# Designing an antibody Fv against a YD repeat-containing protein

The target is a YD repeat-containing protein from Pseudomonadota, possibly just one domain of it.

Target sequence: MSPRFFLSYTGVRLPLQLVEELPEATLRNRNTWFRAEYDAQGALIRVEKIVYGEVEMTHRYTYDSELRLQEAIVTFADEEPQIMRFSEASA

Starting binder: VH: EVQLQQSGVELVRAGSSVKMSCKASGYTITSYVTNWVKQRPGQGLEWIGYNYNGRGKTTYNEKFKGKTTLTVDKSSNTAYMQLRSLTSEDSAVYFCARTDPRGIGLAFDYWGQGTTLTVSS VL: DIQMTQIPSSLSASLGDRVSISCRASQDVEKDLNWYQQKPDGTIKLLIYFTNNLQSGVPSRFSGSGSGTDYSLTISNLEQEDIATYFCQQEFTPPLTFGGGTKLEIK

Folding the sequences together gives this model.
């Protein structure tokens, strides 16, 4: 699927709840944005925060068969990946 | 607590250089961006530039390019700004301010208290 | 460079009042607009980021709104501690630029 671009996210939970979608044509003028990638099922699998033209933060999401978040790999620029595992989403 | 503690008042002669400090506590300075801002007496705020501390990248407002050098000392968790070839136009309060590059936007979420620079002829 | 114009440059109001400060950018900044407060002792703190997101620890009587080139900061129920100078700032693109400031006094 084609990537989508967003201004920000809301809340404190993973996967990031991206908000305020941006047209790709407007990105050249901006300091920062989020780039989102989705799998064929429409689930968010990768988020990148672009800061001053470079990737500062990457999230990679893996889901179980019921589409609940199973794992997030969070990588900050120049740092080792941090792996977060989830037992189940709260009801 | 996140705090940025700036060096004290500077009184210097025209033509000389000055190096002021911004010591971070409560966070690792190399994980954040340090911005520098100038405020002349009775005036607004003027962005000087930033040091993207953990990535070794520095960007300057074109107006200050050649006037300023921004550096960081990772071992002391301290950012520095050097101003060279000082004139009376450099007399101002200078702030350092933090940006969390990992969060939402690039707002300056914490500020130092400011360093007052007075340049005498 | 994006020019940021604040109106008014100074403002006098009474305790409990509701006031608004206008910030206009010379071009669309796409809601990439922040507000800062500078107290009389010179200390500065972030109030609002991305137009309308309240920074942690900032009282809910502060709010922001706007889009395109036109933005505002609203302070409801003014308190004595709100005596300060308020600055808008665009972070859409470098050089980062600030408005000229609005000095608020309580009469």
């Amino acid at each position: 699927m084609s990537p989508r671009f967003f201004l920000s996210y809301t809340g404190v939970r993973l996967p990031l709840q991206l908000v305020e979608e941006l047209p790709e044509a407007t990105l050249r003028n901006r300091n920062t944005w989020f780039r989102a990638e989705y799998d064929a099922q429409g689930a968010l699998i990768r988020v990148e925060k672009i800061v001053y033209g470079e990737v500062e933060m990457t999230h990679r999401y893996t889901y179980d068969s019921e589409l609940r978040l199973q794992e997030a790999i969070v990588t900050f620029a120049d740092e080792e990946p941090q792996i977060m595992r989830f037992s189940e989403a709260s009801a | 607590e996140v705090q940025l503690q700036q060096s004290g008042v500077e009184l210097v002669r025209a033509g000389s250089s000055v190096k002021m400090s911004c010591k971070a506590s409560g966070y690792t300075i190399t994980s954040y961006v340090t911005n520098w801002v100038k405020q002349r007496p009775g005036q607004g705020l003027e962005w000087i530039g930033y040091n993207y501390n953990g990535r070794g990248k520095t960007t300057y407002n074109e107006k200050f390019k050649g006037k300023t050098t921004l550096t960081v000392d990772k071992s002391s968790n301290t950012a520095y700004m050097q101003l060279r070839s000082l004139t009376s136009e450099d007399s101002a309060v200078y702030f350092c301010a933090r940006t969390d590059p990992r969060g939402i936007g690039l707002a300056f979420d914490y500020w130092g208290q400011g360093t007052t620079l007075t340049v005498s002829s | 460079d994006i020019q940021m114009t604040q109106i008014p440059s100074s403002l006098s109001a009474s305790l409990g009042d509701r006031v608004s400060i206008s910030c206009r950018a010379s071009q669309d900044v796409e809601k990439d607009l922040n507000w800062y407060q500078q107290k009389p002792d010179g200390t500065i703190k972030l109030l609002i980021y991305f137009t309308n997101n309240l920074q942690s620890g900032v009282p809910s009587r502060f709010s922001g709104s706007g889009s395109g080139t036109d933005y505002s900061l609203t302070i409801s129920n003014l308190e004595q501690e709100d005596i300060a100078t308020y600055f808008c700032q665009q972070e859409f693109t470098p050089p980062l630029t600030f408005g000229g400031g609005t000095k608020l006094e309580i009469k």

The site spans strands and loops, combining an acidic patch (Glu54, Glu56, Asp78, Glu79), basic Arg30 and Lys49, and hydrophobic residues such as Leu7, Tyr9, Val51, Tyr52 and Phe76.

Binder residues carry H: (heavy chain) or L: (light chain), and unprefixed residues are the target's. Numbering is sequential along each chain. Each trial mutates the best design so far, called the template. All structures and binding outcomes are computed, not measured.

## Trial 1: H:Gly54Arg + H:Ile104Pro

Q: Can the H:Gly54Arg + H:Ile104Pro variant out-bind the starting template?

A: Yes, it is predicted to, and it becomes the template. In CDR-H2, H:Gly54 only grazes Asp78, whereas arginine reaches Glu79 and forms a salt bridge. In CDR-H3, proline keeps isoleucine's packing against Tyr9 and adds a backbone hydrogen bond to Ser8. Nearby, H:Arg102 trades its Glu56 contacts for a backbone bond to Tyr9. Either mutation could be responsible.

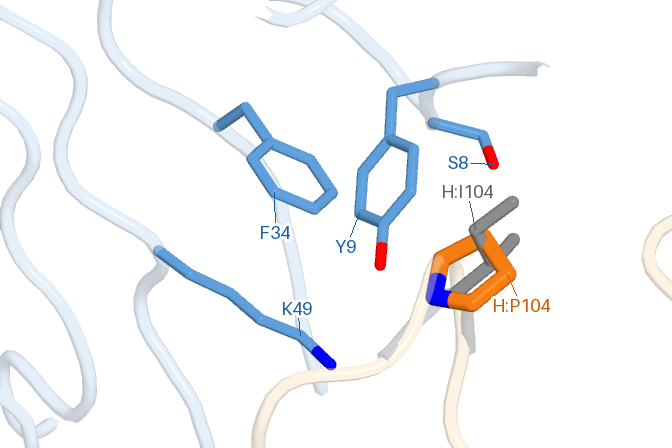
H:Ile104Pro beside Ser8, Tyr9 and Lys49, with the old side chain gray, the new one orange and target residues blue. Each close-up shows one of several predicted models, with close polar atoms joined by dashes; only those that persist from model to model count as bonds in the text.

## Trial 2: H:Gly105Pro + L:Leu96Ser

Q: Is H:Gly105Pro + L:Leu96Ser worth making?

A: Probably not; binding is predicted to fall sharply. The template's H:Gly105 backbone hydrogen-bonds to Lys49, while L:Leu96 in CDR-L3 just brushes Asn31. The variant yields no reliable complex to inspect. Proline may distort CDR-H3 here, but serine's part cannot be separated out.

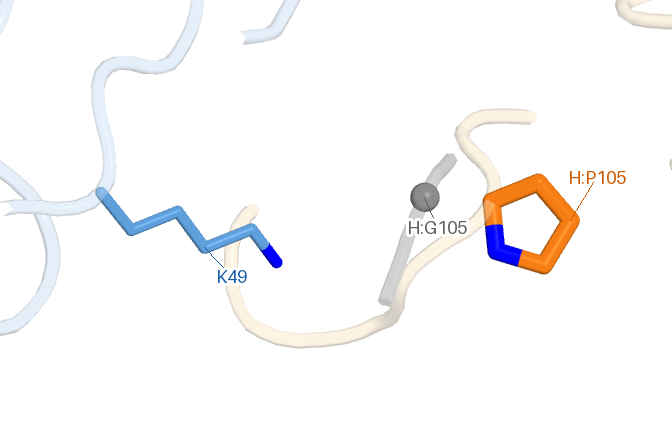
H:Gly105Pro near Lys49.

## Trial 3: H:Arg54Lys

Q: Which way does affinity move with H:Arg54Lys?

A: It is predicted to stay about level, so arginine remains. Lysine preserves the packing and salt bridge with Glu79 and also pairs with Asp78. Either long, positive side chain seems to suit this acidic loop.

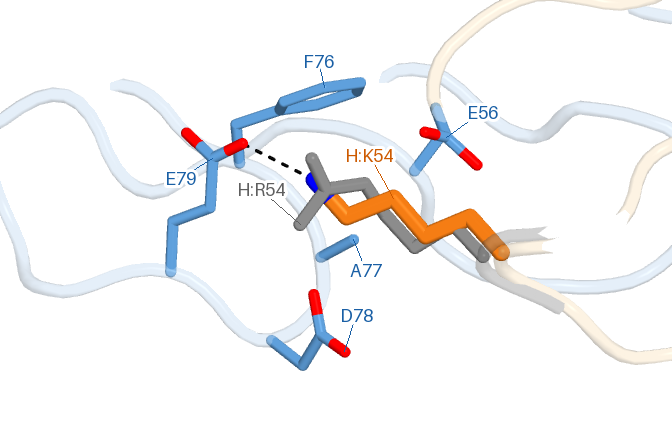
H:Arg54Lys with Glu56, Asp78 and Glu79.

## Trial 4: H:Tyr50Met + H:Arg55Ile + L:Lys31Tyr

Q: Does H:Tyr50Met + H:Arg55Ile + L:Lys31Tyr disrupt association with the target?

A: Yes, association is predicted to weaken, and the template stands. In CDR-H2, methionine packs against Tyr52 as tyrosine did. H:Ile55 merely rests on Glu54, giving up arginine's salt bridges to Glu54 and Glu56 and its contacts with Val55 and Ala77. In CDR-L1, L:Tyr31 exchanges a Glu20 salt bridge for packing on Leu7. Lost charge pairing is a plausible cause, although H:Arg54 picks up Glu56.

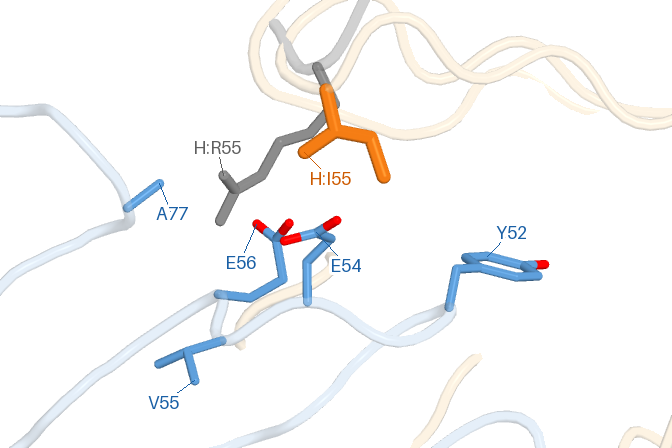
H:Arg55Ile with Glu54, Val55, Glu56 and Ala77.

## Trial 5: H:Gly105Ser + L:Phe92Gln

Q: What is the binding outcome of H:Gly105Ser + L:Phe92Gln?

A: A predicted reduction, so neither is kept. H:Ser105 loses glycine's backbone hydrogen bond to Lys49. In CDR-L3, glutamine makes a backbone bond with Asn31 but lacks phenylalanine's packing against Asn29 and Arg30. Either loss could matter.

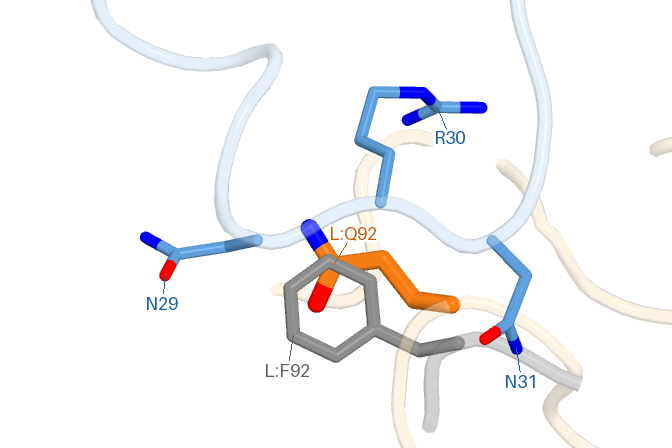
L:Phe92Gln beside Asn29, Arg30 and Asn31.

## Trial 6: H:Tyr52Arg + H:Pro104Ile

Q: Is H:Tyr52Arg + H:Pro104Ile any cause for concern?

A: Yes, binding is predicted to worsen greatly, and the template is unchanged. In the template, H:Tyr52 of CDR-H2 packs on and hydrogen-bonds to Glu56, while H:Pro104 engages Ser8 and Tyr9. The variant has no trustworthy modelled placement, so contacts cannot show which mutation is at fault.

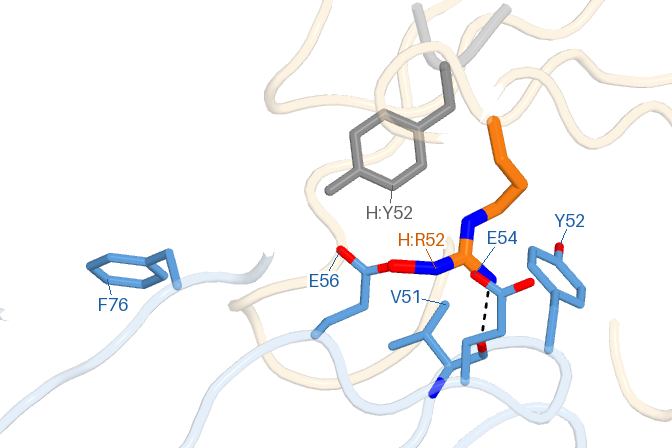
H:Tyr52Arg with Val51, Glu54 and Glu56.

## Trial 7: H:Tyr52Arg + L:Pro94Lys

Q: Can the H:Tyr52Arg + L:Pro94Lys variant out-bind the template?

A: Yes, by prediction, and it takes over as template. H:Arg52 replaces tyrosine's hydrogen bond to Glu56 with a salt bridge, while H:Arg55 lets go of Val55, Glu56 and Ala77. In CDR-L3, proline's packing on Asn31 gives way to lysine lying against Tyr52. The credit cannot be divided, but arginine evidently can fit, which casts suspicion on H:Pro104Ile in trial 6.

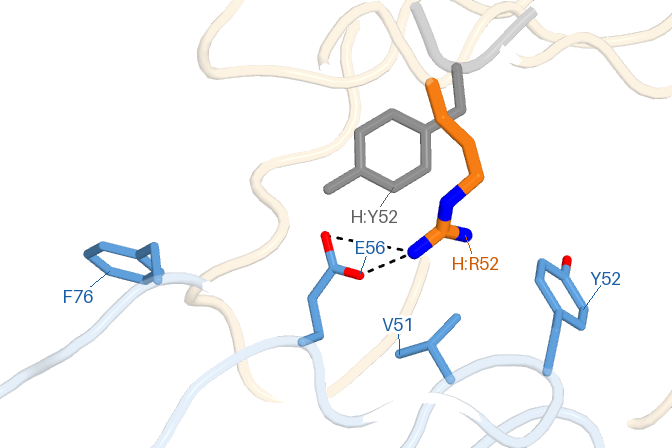
H:Tyr52Arg with Val51, Tyr52 and Glu56.

## Trial 8: L:Asp32Tyr

Q: Is L:Asp32Tyr worth making?

A: Probably, yes. A gain in binding is predicted, and it joins the template. This CDR-L1 aspartate forms a salt bridge with Arg30. Tyrosine instead packs against Leu7 and Thr32 and hydrogen-bonds to both backbones. Burying a ring while satisfying its hydroxyl apparently outweighs the charge pair.

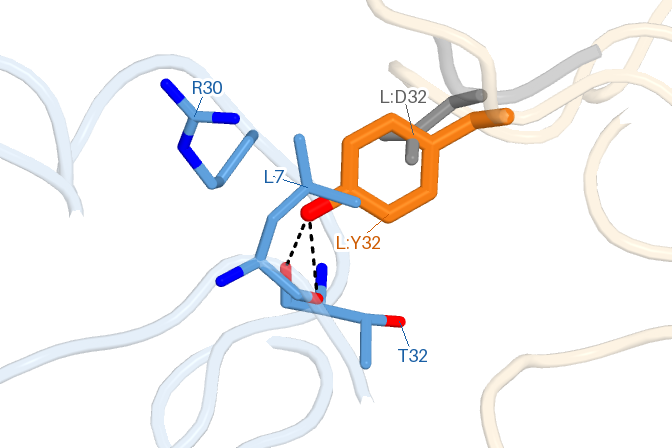
L:Asp32Tyr among Leu7, Arg30 and Thr32.

## Trial 9: L:Val29Ile + L:Phe92Leu

Q: Which way does affinity move with L:Val29Ile + L:Phe92Leu?

A: Downward, by prediction, so both are dropped. Neither valine nor isoleucine at this CDR-L1 position has a lasting target contact. L:Leu92 retains phenylalanine's packing on Arg30 and backbone bond with Asn31. The contacts leave the decline unexplained.

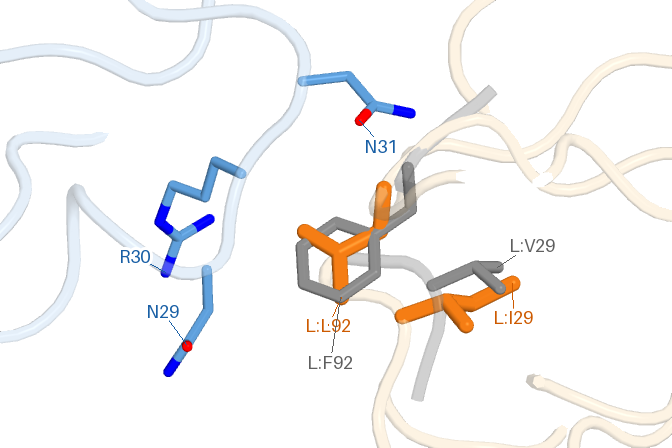
L:Val29Ile + L:Phe92Leu near Asn29, Arg30 and Asn31.

## Trial 10: H:Arg102Leu + L:Tyr32Glu

Q: Does H:Arg102Leu + L:Tyr32Glu disrupt association with the target?

A: Yes, severe disruption is predicted, and the template stands. H:Leu102 keeps arginine's backbone bond to Tyr9 and packing on Met57 and Phe76, but removes a positive charge near the acidic patch. L:Glu32 pairs with Arg30 and still touches Leu7, yet loses tyrosine's hydrogen bonds and Thr32 packing. This likely undoes trial 8's gain, though leucine may contribute too.

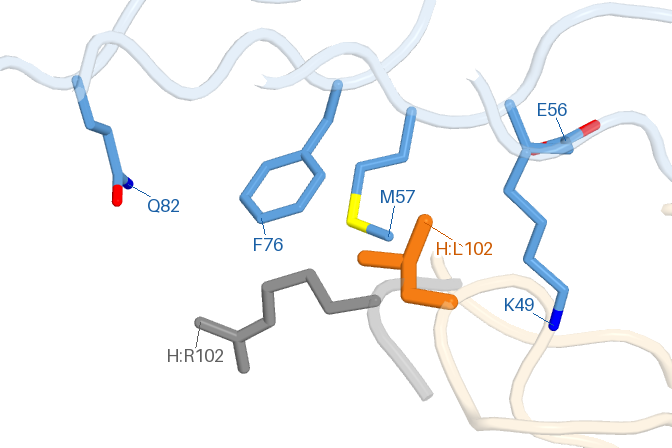
H:Arg102Leu with Glu56, Met57 and Phe76.

## Trial 11: H:Tyr50Phe + H:Gly105Asp + L:Leu96Pro

Q: What is the binding outcome of H:Tyr50Phe + H:Gly105Asp + L:Leu96Pro?

A: A predicted improvement, and all three enter the template. H:Phe50 still packs on Tyr52, suggesting that the hydroxyl is dispensable. H:Asp105 preserves the backbone bond to Lys49, so glycine is not required. L:Pro96, like leucine, hardly meets the target. Elsewhere, H:Arg52 gains packing on Val51 and H:Leu106 shifts from Asn31 to Tyr52, while L:Tyr32 loses its hydrogen bond to Thr32. Subtle repacking may explain the gain, but no mutation is isolated.

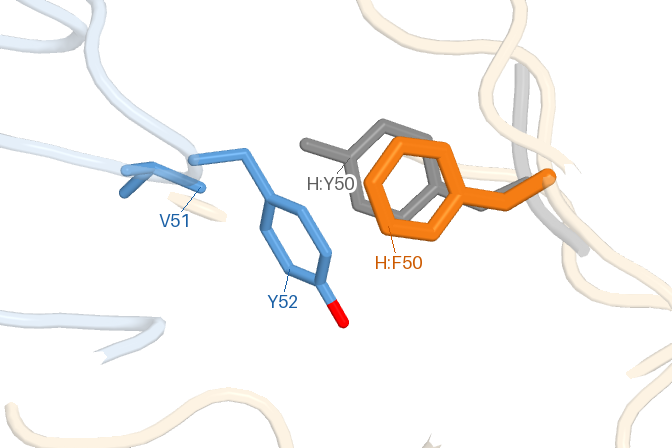
H:Tyr50Phe beside Val51 and Tyr52.

## Trial 12: H:Phe50Trp + H:Arg102Phe + L:Thr93Ser

Q: Is H:Phe50Trp + H:Arg102Phe + L:Thr93Ser any cause for concern?

A: Yes, much weaker binding is predicted, so none is kept. Tryptophan packs on Val51 as well as Tyr52, but H:Arg52 loses Val51 and H:Leu106 loses Tyr52, perhaps through crowding. H:Phe102 keeps arginine's contacts and adds packing on Glu56, without a complementary charge. In CDR-L3, serine loses threonine's backbone bond to Asn31. Any of these could contribute.

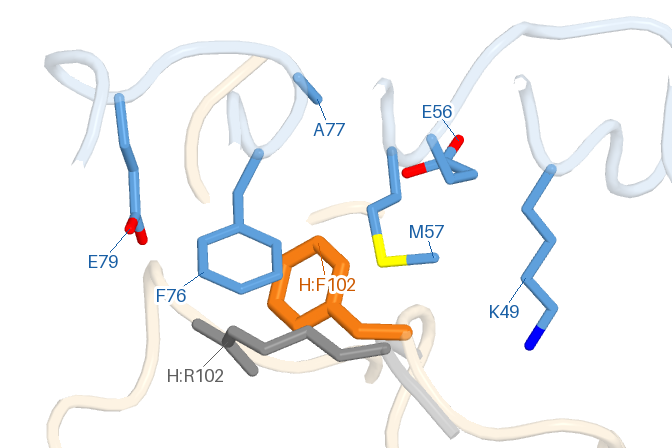
H:Arg102Phe with Glu56, Met57 and Phe76.

## Trial 13: H:Pro104Ile

Q: Can the H:Pro104Ile variant out-bind the template?

A: No, it is predicted to fall far short, and proline stays. Proline bonds to Ser8 through its backbone and packs on Tyr9; with isoleucine, no dependable complex emerges, as in trial 6. Proline's rigidity may hold CDR-H3 in shape. The starting design accommodates isoleucine, so this dependence probably reflects the other accumulated mutations.

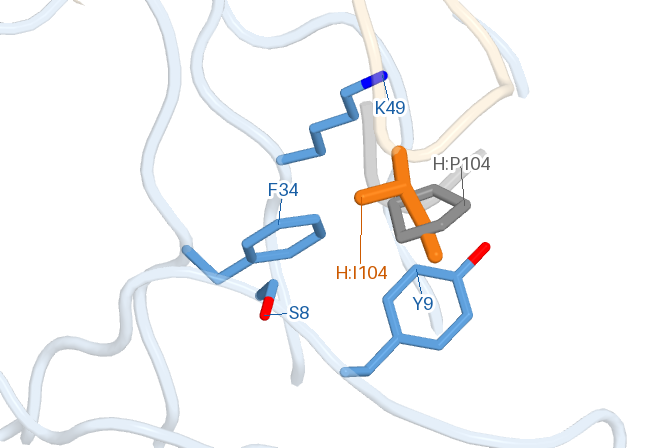
H:Pro104Ile beside Ser8, Tyr9 and Lys49.

## Trial 14: H:Pro101Arg

Q: Is H:Pro101Arg worth making?

A: Probably not; a steep drop in binding is predicted, and the template stands. Arginine retains this CDR-H3 proline's backbone bond to Lys49 and packing on Glu56 and Phe76. It even adds salt bridges to Glu56, Asp78 and Glu79, though H:Arg52 slips off Val51. The contacts do not account for so large a loss; a floppier loop or crowded positive charges might.

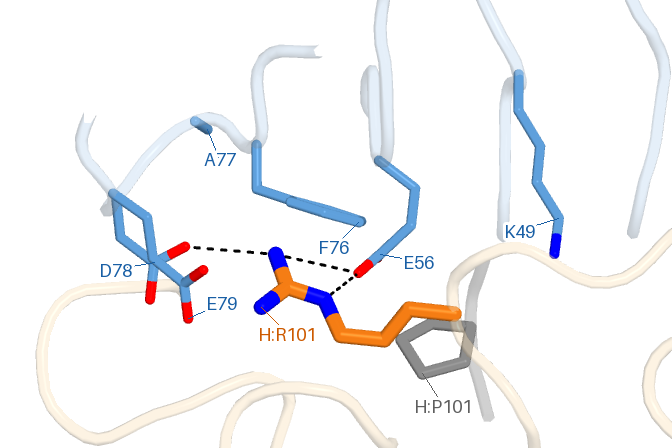
H:Pro101Arg with Lys49, Glu56, Phe76, Asp78 and Glu79.

## Trial 15: L:Phe92Leu

Q: Which way does affinity move with L:Phe92Leu?

A: Sharply downward, by prediction, so phenylalanine stays. Leucine again preserves the Arg30 packing and Asn31 backbone bond. Farther away, H:Arg52 loses Val51 and H:Pro101 loses Phe76, while H:Leu106 gains Asn31 and Thr32. The local contacts offer no explanation, but a flat aromatic ring may stack better on Arg30, consistent with trials 5 and 9.

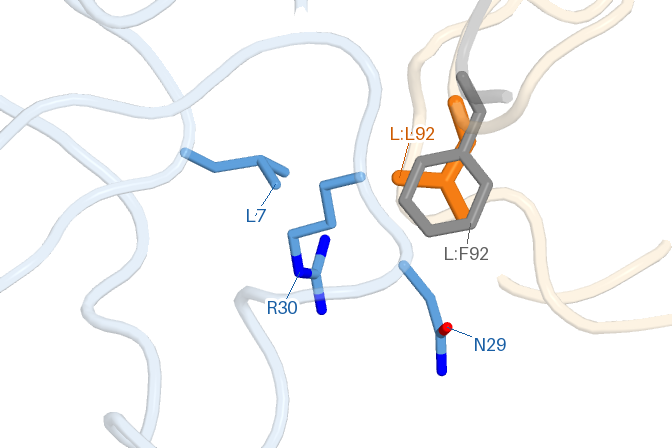
L:Phe92Leu beside Leu7, Asn29 and Arg30.

## The final design

The best design comes from trial 11, has a confidently modelled interface and is predicted to bind far better than the start. It carries H:Tyr50Phe + H:Tyr52Arg + H:Gly54Arg + H:Ile104Pro + H:Gly105Asp + L:Asp32Tyr + L:Pro94Lys + L:Leu96Pro.

Final binder: VH: EVQLQQSGVELVRAGSSVKMSCKASGYTITSYVTNWVKQRPGQGLEWIGFNRNRRGKTTYNEKFKGKTTLTVDKSSNTAYMQLRSLTSEDSAVYFCARTDPRGPDLAFDYWGQGTTLTVSS VL: DIQMTQIPSSLSASLGDRVSISCRASQDVEKYLNWYQQKPDGTIKLLIYFTNNLQSGVPSRFSGSGSGTDYSLTISNLEQEDIATYFCQQEFTKPPTFGGGTKLEIK

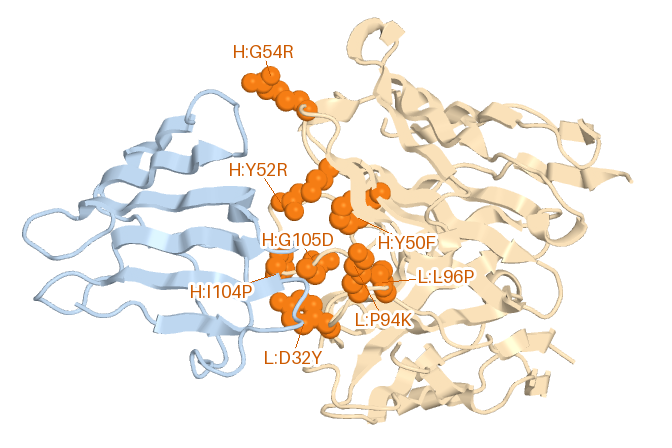
The whole final complex, with the target pale blue, the binder pale orange and side chains that differ from the start as orange spheres.

## What this target wants

The predictions favor a CDR-H3 whose backbone bonds to Ser8, Tyr9 and Lys49, with H:Pro101 and H:Pro104 in place and H:Leu106 against Val51 and Tyr52. They also favor aromatic rings: L:Tyr32 on Leu7 and Thr32, L:Phe92 on Arg30 and, less certainly, H:Phe50 on Tyr52. Single mutations support both prolines and both light-chain rings.

The favored design meets the acidic patch with positive CDR-H2 side chains: H:Arg52 at Glu56, H:Arg55 at Asp78 and H:Lys57 at Glu54. Arginine and lysine serve about equally at H:54, which makes no steady contact in the final model. L:Glu30 pairs with Arg30 and L:Lys31 with Glu20, while the CDR-L3 backbone holds Asn31.

The predictions argue against H:Ile104, H:Arg101 and L:Leu92. Hydrophobic replacements for H:Arg102, proline or serine at H:105, and tryptophan at H:50 are also suspect, though tested only in combinations. Above all, extra salt bridges do not guarantee stronger predicted binding; here, loop shape and aromatic packing can matter more.